The target is a DUF2188 domain-containing protein: MVKGDVDTYQEDGQWKNRPEGNDRASSTHDSKADAQAQGREMAADRGVEHVIKKQDGTIGEKNTYPRSRDPRDIAG

The starting antibody Fv, numbered sequentially along each chain (H: marks heavy, L: light, and target residues have no prefix): VH: QVQLQQPGAELVMPGASVKLSCKASGYRFTAYHMHWVKQRPGEGLEWIGEINPLIGKTNDNQKFKGKATLTVDKSSSTAYMQLSSLTSEDSAVYYCAREGGYDYGPRSLAYWGQGTSVTVSS VL: DIQMTQSPSSLSASLGGKVTITCKASQDIKNYLAWYQHKPGKGPRLLIHYTSSLAPGIPSRFSGSGSGRDYSFSISNLEPVDIATYYCLQYHKRFTFGAGTKLELK

This is the structural model for those sequences.
């Protein structure tokens, strides 16, 4: 089982995505929305969680993948 | 397993354009940047540019401005590079390459196609 | 753009021997340097990323070191399958390949 949730976070005025355990961001963006969308794609590819951090580094949002287990996708 | 499939060869006329394809499989196409690299006969590797398949944004080597145009088709998981106004200097092998993710460290060029040999007839 | 100077342009070495190839960057590339093996008719193969980290499946007889602007790559216990052209790639800011080193056997 591959570990390494994808973190979306702000650093030096830019929004970045980094797999946990890596020492370099995988992508850098000017907006939170763009970074969050890209981080979601990375997390979904690997079947890991997507952690969106606040500016102070605390967790603001955490999303579970794969997408088929997302309550929004479950048909009634 | 990640695979990048490229046509083996293209024979094209000077002054024409050609659109090279790179069909990705074995991973979520929009998750990683796709890169293109040129190699002329007897010469080294030269980076052309990269594209973010999620949003279509590119980052290109200025040497290829006006020569190479990078696009994607998300529905077919295919990256494209169009070469315009072909000359003999464009005769080369062109590779697509995907960035590494977790196992290869970010931003290195970890997965490669086998290349398309473009020959511009003289 | 960051320039990469790779030396030497070609090498001749004996089986079982050791070779060393260097790359010098025009500015600090913060260890974001990779090494590739390239054989005719195939796509390049990633050997080493982030200066010294072996890619999966690459034998430990390949090694890399360096920092700042100065980087080295070595192959020990040379085998016939190592005949190839080798490239460094900086990926700190955009992407720049070295000019390559063609390895031949004596």
């Amino acid at each position: 089982m591959v570990k390494g949730d994808v973190d979306t976070y702000q650093e030096d005025g830019q929004w970045k995505n980094r797999p946990e355990g890596n020492d370099r961001a995988s992508s850098t963006h000017d907006s939170k929305a763009d970074a969050q969308a890209q981080g979601r794609e990375m997390a979904a590819d690997r079947g890991v969680e997507h952690v969106i951090k606040k500016q102070d580094g605390t967790i603001g949002e955490k999303n579970t993948y794969p997408r088929s287990r997302d309550p929004r996708d479950i048909a009634g | 397993q990640v695979q990048l499939q490229q046509p083996g060869a293209e024979l094209v006329m000077p002054g024409a354009s050609v659109k090279l394809s790179c069909k990705a499989s074995g991973y979520r196409f929009t998750a990683y940047h796709m890169h293109w690299v040129k190699q002329r006969p007897g010469e080294g590797l030269e980076w052309i540019g990269e594209i973010n398949p999620l949003i279509g944004k590119t980052n290109d080597n200025q040497k290829f401005k006006g020569k190479a145009t990078l696009t994607v088709d998300k529905s077919s998981s295919t990256a494209y590079m169009q070469l315009s106004s072909l000359t003999s200097e464009d005769s080369a092998v062109y590779y697509c390459a995907r960035e590494g993710g977790y196992d290869y460290g970010p931003r290195s060029l970890a997965y490669w196609g086998q290349g398309t040999s473009v020959t511009v007839s003289s | 753009d960051i320039q990469m100077t790779q030396s030497p342009s070609s090498l001749s070495a004996s089986l079982g021997g050791k070779v060393t190839i260097t790359c010098k960057a025009s500015q600090d590339i913060k260890n974001y340097l990779a090494w590739y093996q390239h054989k005719p008719g195939k796509g390049p193969r990633l050997l080493i990323h982030y200066t010294s980290s072996l890619a999966p499946g690459i034998p430990s007889r390949f090694s890399g070191s360096g920092s700042g602007r100065d980087y080295s790559f070595s192959i020990s216990n040379l085998e016939p399958v190592d005949i190839a052209t080798y490239y460094c790639l900086q990926y700190h800011k955009r992407f720049t390949f070295g000019a390559g080193t063609k390895l031949e056997l004596k």

Every structure and outcome here is a computed prediction, with no experimental confirmation.

## Variant 1: H:L54V

On a quick pass, H:L54V is predicted to hurt binding. In CDR-H2, H:L54 rests against A37, Q38 and E41 on the target's helix. Valine is also hydrophobic but may be too short to reach them. The variant has no reliable pose to check this against.

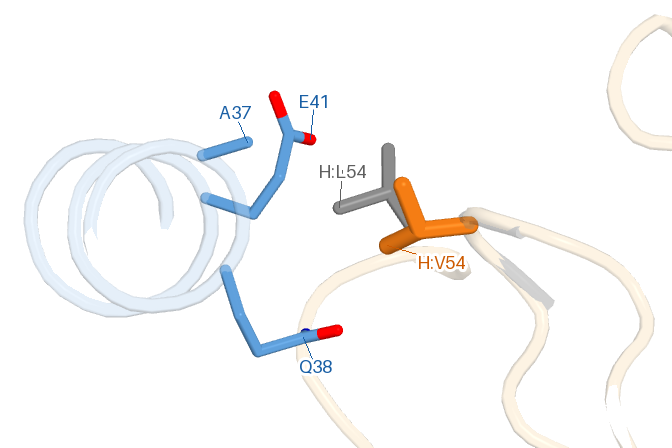
H:L54V is overlaid on the earlier pose beside A37, Q38 and E41, with the old side chain gray, the new one orange and target residues blue. Here and below, any dashes link polar atoms that lie close in one sampled model; some don't hold up in repeat predictions, and the text doesn't count them.

## Variant 2: H:L54K

H:L54K is worth a look, because it impairs predicted binding. Lysine might seem a natural partner for E41, yet no trustworthy pose emerges. Leucine's branched, nonpolar shape probably matters more here than a complementary charge.

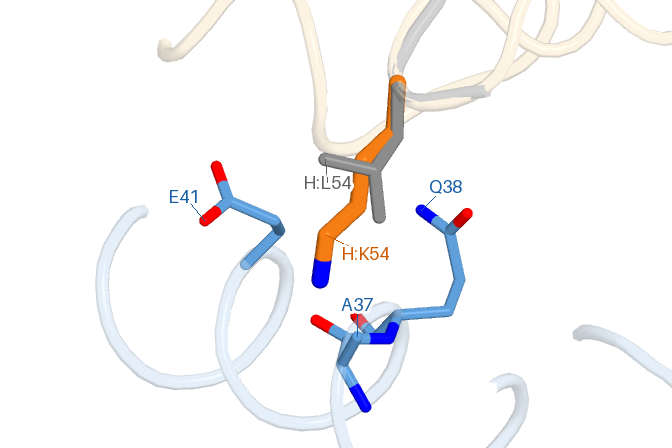
H:L54K is overlaid on the earlier pose near A37, Q38 and E41.

## Variant 3: H:P106S

For this binder, H:P106S helps predicted binding. The CDR-H3 proline lies against N22 and S26, whereas serine only grazes A25 and S26. The gains come elsewhere: H:G101 makes a backbone hydrogen bond to S26, and H:Y32 and H:Y102 reach M42, though H:L54 leaves Q38. Removing the rigid ring may let the loop settle. This becomes the best design so far.

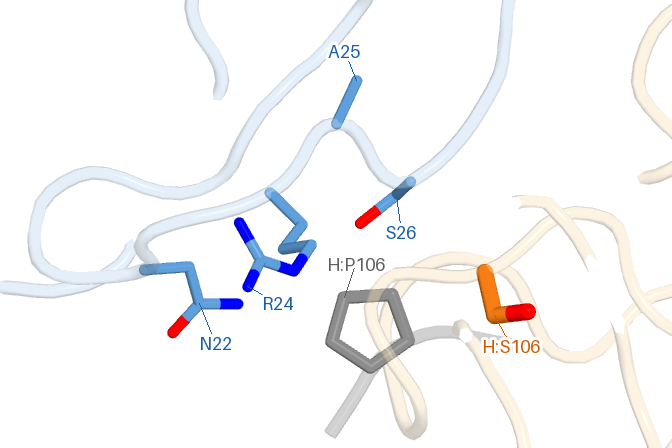
H:P106S is shown with N22, R24, A25 and S26.

## Variant 4: H:R28Y and H:T30W

Together, H:R28Y and H:T30W look set to hurt binding badly. In CDR-H1, H:R28 forms a salt bridge with E41 and lies along A44 and D45, while H:T30 hydrogen-bonds to Q38 and E41. Two bulky aromatics probably suit this acidic helix poorly, but the pose is uncertain and neither can be blamed alone.

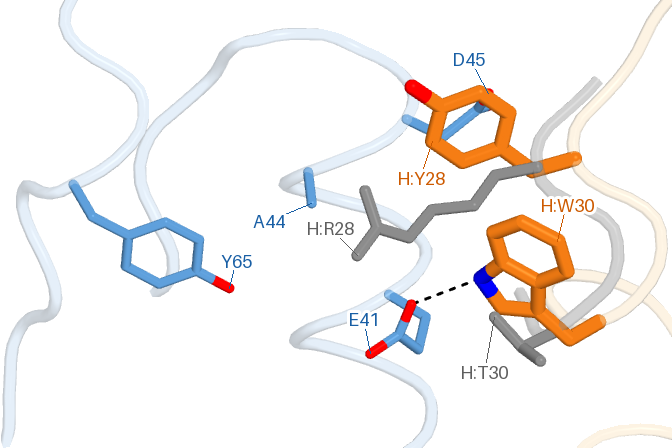
H:R28Y and H:T30W are shown with E41, A44 and D45.

## Variant 5: H:N52T and H:G101Y

The pairing of H:N52T and H:G101Y deserves a look, because it greatly improves predicted binding. H:G101 offers only its backbone bond to S26. In a shifted pose, tyrosine covers G4, P19 and R46 and hydrogen-bonds to the G4 backbone. Neighboring H:Y102 gives up its own G4 bond and gains G21.

Threonine at H:52 loses asparagine's hydrogen bond to Q38, so the new ring is the likelier source of the gain, though it is not tested alone. Both changes carry forward.

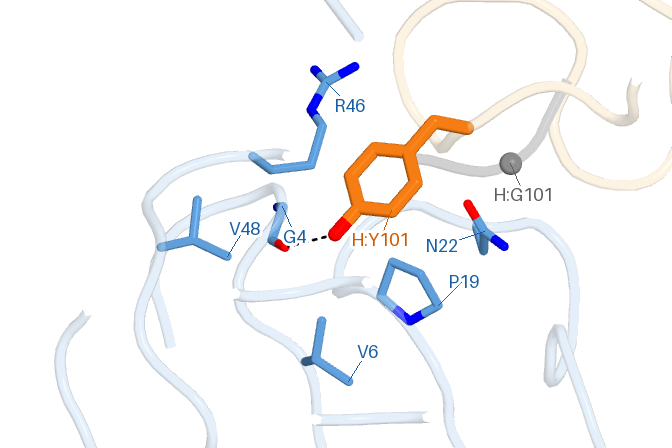
H:G101Y is shown with G4, P19 and R46, the old binder overlaid on the new pose.

## Variant 6: H:R28S, H:Y32I, H:Y102R and L:Y91R

Here, H:R28S, H:Y32I, H:Y102R and L:Y91R sharply hinder predicted binding. They remove the charge that pairs with E41, the tyrosine that hydrogen-bonds to D45, and the ring against K3, G4 and G21. The new arginines might also be repelled by K3 and by R24, which L:Y91 contacts. With no dependable pose, the causes stay entangled.

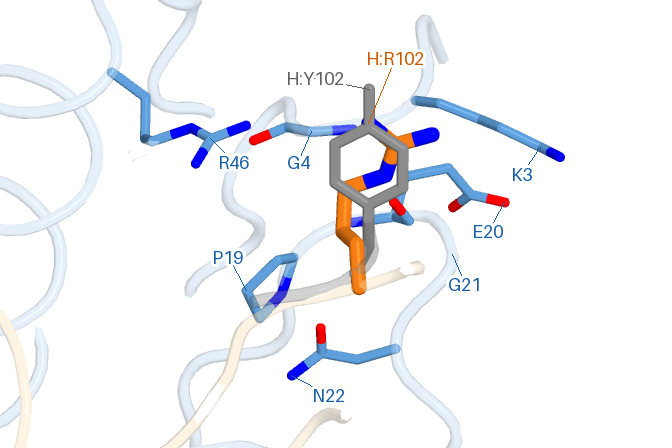
H:Y102R is overlaid on the earlier pose near K3, G4, G21 and N22.

## Variant 7: H:T52N, H:R107N, L:S53N and L:H92N

At first pass, H:T52N, H:R107N, L:S53N and L:H92N are predicted to help binding. H:N52 restores the Q38 hydrogen bond. Where H:R107 merely leans on R24 and S26, asparagine hydrogen-bonds to the backbone of D23, R24 and A25. A short, neutral amide plausibly suits this loop better than a positive charge beside R24.

L:H49 also gains a bond to D23. Position L:53 makes no lasting contact either way, and L:92 loses a backbone bond to R24. The credit cannot be divided, and all four changes enter the best design so far.

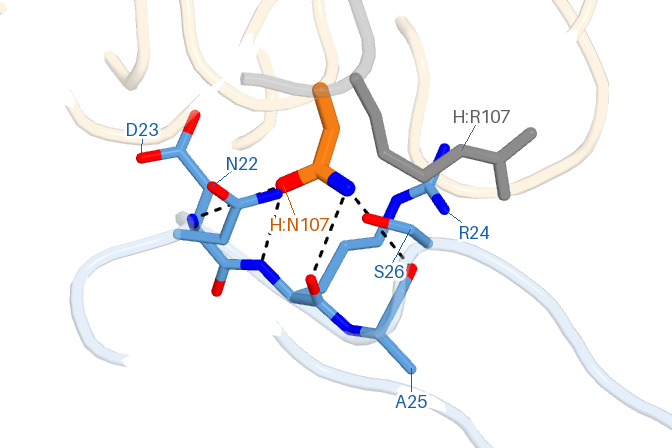
H:R107N is shown with D23, R24, A25 and S26.

## Variant 8: H:N107W and L:Y91Q

H:N107W with L:Y91Q merits attention, because it severely impairs predicted binding. Both positions grip the same target loop, with L:Y91 in CDR-L3 hydrogen-bonding to D23 and R24. Tryptophan may crowd the loop and glutamine may fall short of it, but the pose is too uncertain to say.

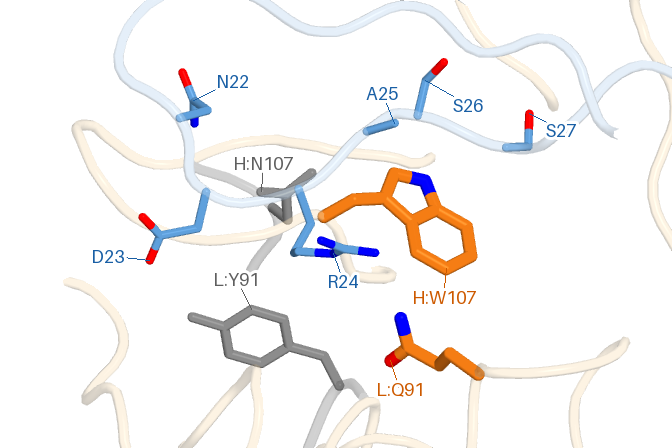
H:N107W and L:Y91Q are shown with D23, R24 and A25.

## Variant 9: H:L54K

In the current binder, H:L54K strongly hinders predicted binding. As in variant 2, lysine yields no reliable pose. The improved contacts elsewhere apparently cannot replace leucine's fit against the helix.

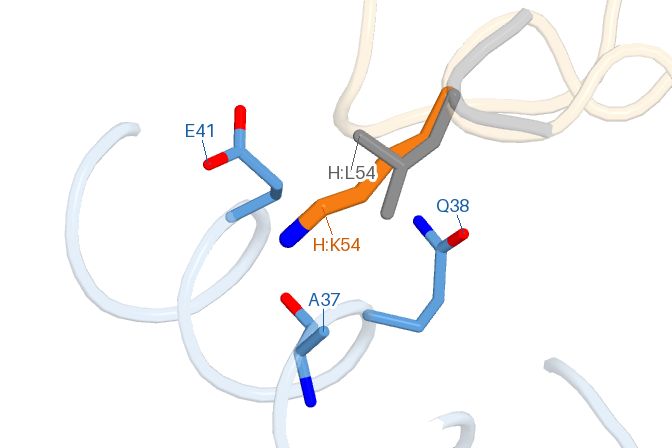
H:L54K is overlaid on the preceding best design's pose near A37, Q38 and E41.

## Variant 10: H:T30S, H:Y32F, H:Y101G and H:S106Y

On a quick pass, H:T30S, H:Y32F, H:Y101G and H:S106Y are expected to hurt binding badly. They strip a methyl near E41, the hydroxyl facing D45 and the ring covering P19. They also put bulk where H:S106 now hydrogen-bonds to D23. Any of these could matter, and no credible pose distinguishes them.

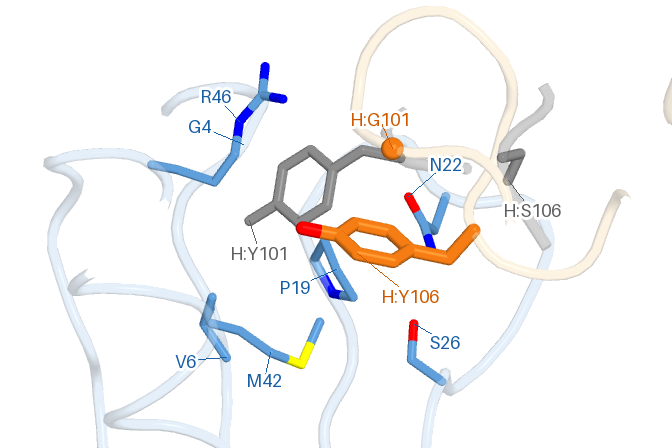
H:S106Y and H:Y101G are overlaid on the earlier pose near G4, P19, N22 and R46.

## Variant 11: H:N107G and L:N53T

H:N107G with L:N53T is worth examining, because it impairs predicted binding. Glycine loses the hydrogen bonds to the D23–A25 backbone and only brushes R24. New contacts, including H:H33 with S27 and L:N92 with R24, do not compensate. Since L:53 stays out of steady contact, the missing H:107 amide is the likelier cause.

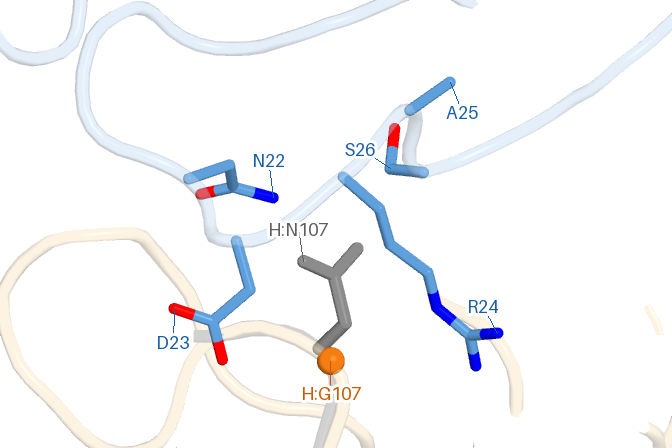
H:N107G is shown with D23, R24 and A25.

## Variant 12: H:H33F, H:L54P, H:Y102V and L:Y91Q

For this binder, H:H33F, H:L54P, H:Y102V and L:Y91Q greatly hinder predicted binding. H:H33 only skims S26 and S27, but the others hold the helix, the K3–G4 and G21–N22 patch, and D23. Shrinking all three probably removes too much contact, although no firm pose confirms it.

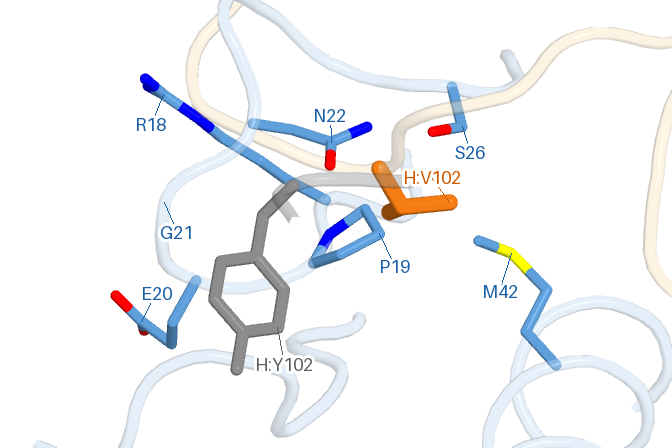
H:Y102V is overlaid on the earlier pose near P19, G21 and N22.

## Variant 13: H:S108A

At first glance, H:S108A seems binding-neutral in the prediction. Neither residue at this CDR-H3 position touches the target consistently, so the hydroxyl appears dispensable. The change is not kept.

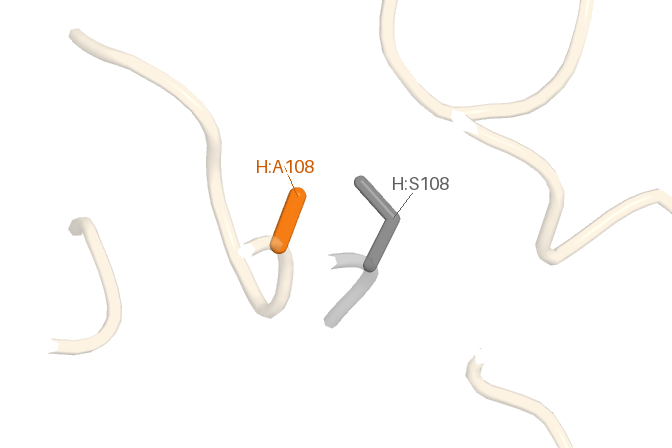
H:S108A is shown with no target residue close enough to draw.

## Variant 14: H:L54H and L:Y32R

H:L54H with L:Y32R repays a look, because it heavily impairs predicted binding. Histidine keeps A37 and Q38 but loses E41. In CDR-L1, arginine retains tyrosine's contacts with D23 and R24 and adds a salt bridge and a hydrogen bond to D23.

H:I55 reaches H29 and D34, while H:T30 and H:A31 lose packing on the helix. A disturbed helix fit may outweigh the gains, but the contacts do not clearly explain so large a drop.

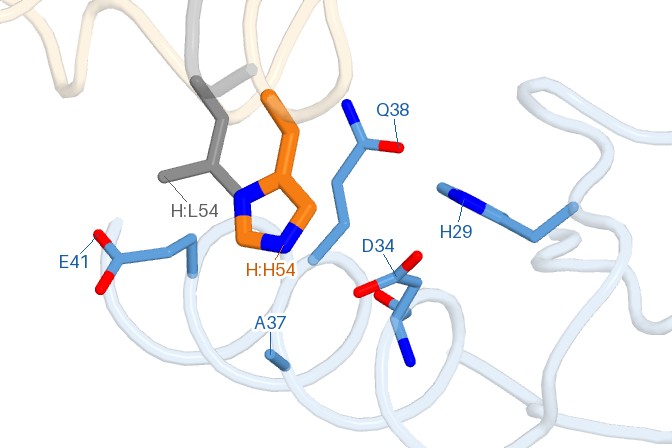
H:L54H is shown with H29, D34, A37, Q38 and E41.

## Variant 15: H:Y101G, H:Y102W, H:N107R and H:L109F

Combined, H:Y101G, H:Y102W, H:N107R and H:L109F sharply hinder predicted binding. The pose shifts, and tryptophan takes over H:Y101's site on G4, P19 and R46, extending to V6, M42 and V48. However, it leaves K3 and G21, H:107 loses its bonds to the target backbone, and H:S106 releases D23. H:109 still makes no steady contact. One large ring seemingly cannot replace two tyrosines and a polar network.

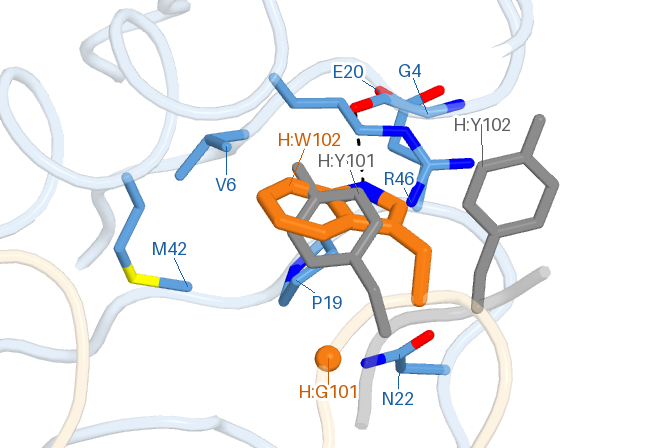
H:Y102W and H:Y101G are shown with G4, V6, P19, M42 and R46.

## What the target wants

The best design overall is variant 7, predicted to bind far better than the start. It carries H:G101Y, H:P106S, H:R107N, L:S53N and L:H92N: VH: QVQLQQPGAELVMPGASVKLSCKASGYRFTAYHMHWVKQRPGEGLEWIGEINPLIGKTNDNQKFKGKATLTVDKSSSTAYMQLSSLTSEDSAVYYCAREGYYDYGSNSLAYWGQGTSVTVSS VL: DIQMTQSPSSLSASLGGKVTITCKASQDIKNYLAWYQHKPGKGPRLLIHYTSNLAPGIPSRFSGSGSGRDYSFSISNLEPVDIATYYCLQYNKRFTFGAGTKLELK

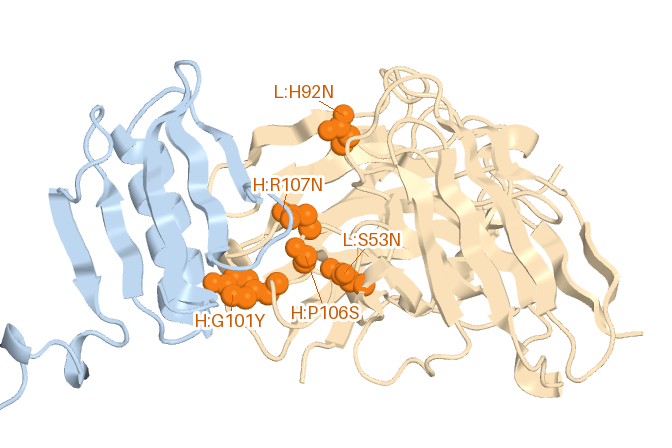
The final complex has the target in pale blue, the binder in pale orange and the changed side chains as orange spheres.

Along the helix, the predictions favor positive H:R28 at E41, hydrogen-bonding H:T30, H:Y32 and H:N52 at Q38, E41 and D45, and leucine at H:54 against A37. Around G4, P19 and G21, they favor tyrosines at H:101 and H:102, with acidic H:D103 pairing with R46. The D23–A25 loop suits small polar side chains at H:106 and H:107, supported by L:Y32, L:H49, L:Y50 and L:Y91.

They disfavor shortening or charging H:L54. With less certainty, since these changes come in groups, they also disfavor removing interface tyrosines, adding bulk at H:30 or H:106, and replacing the H:107 amide.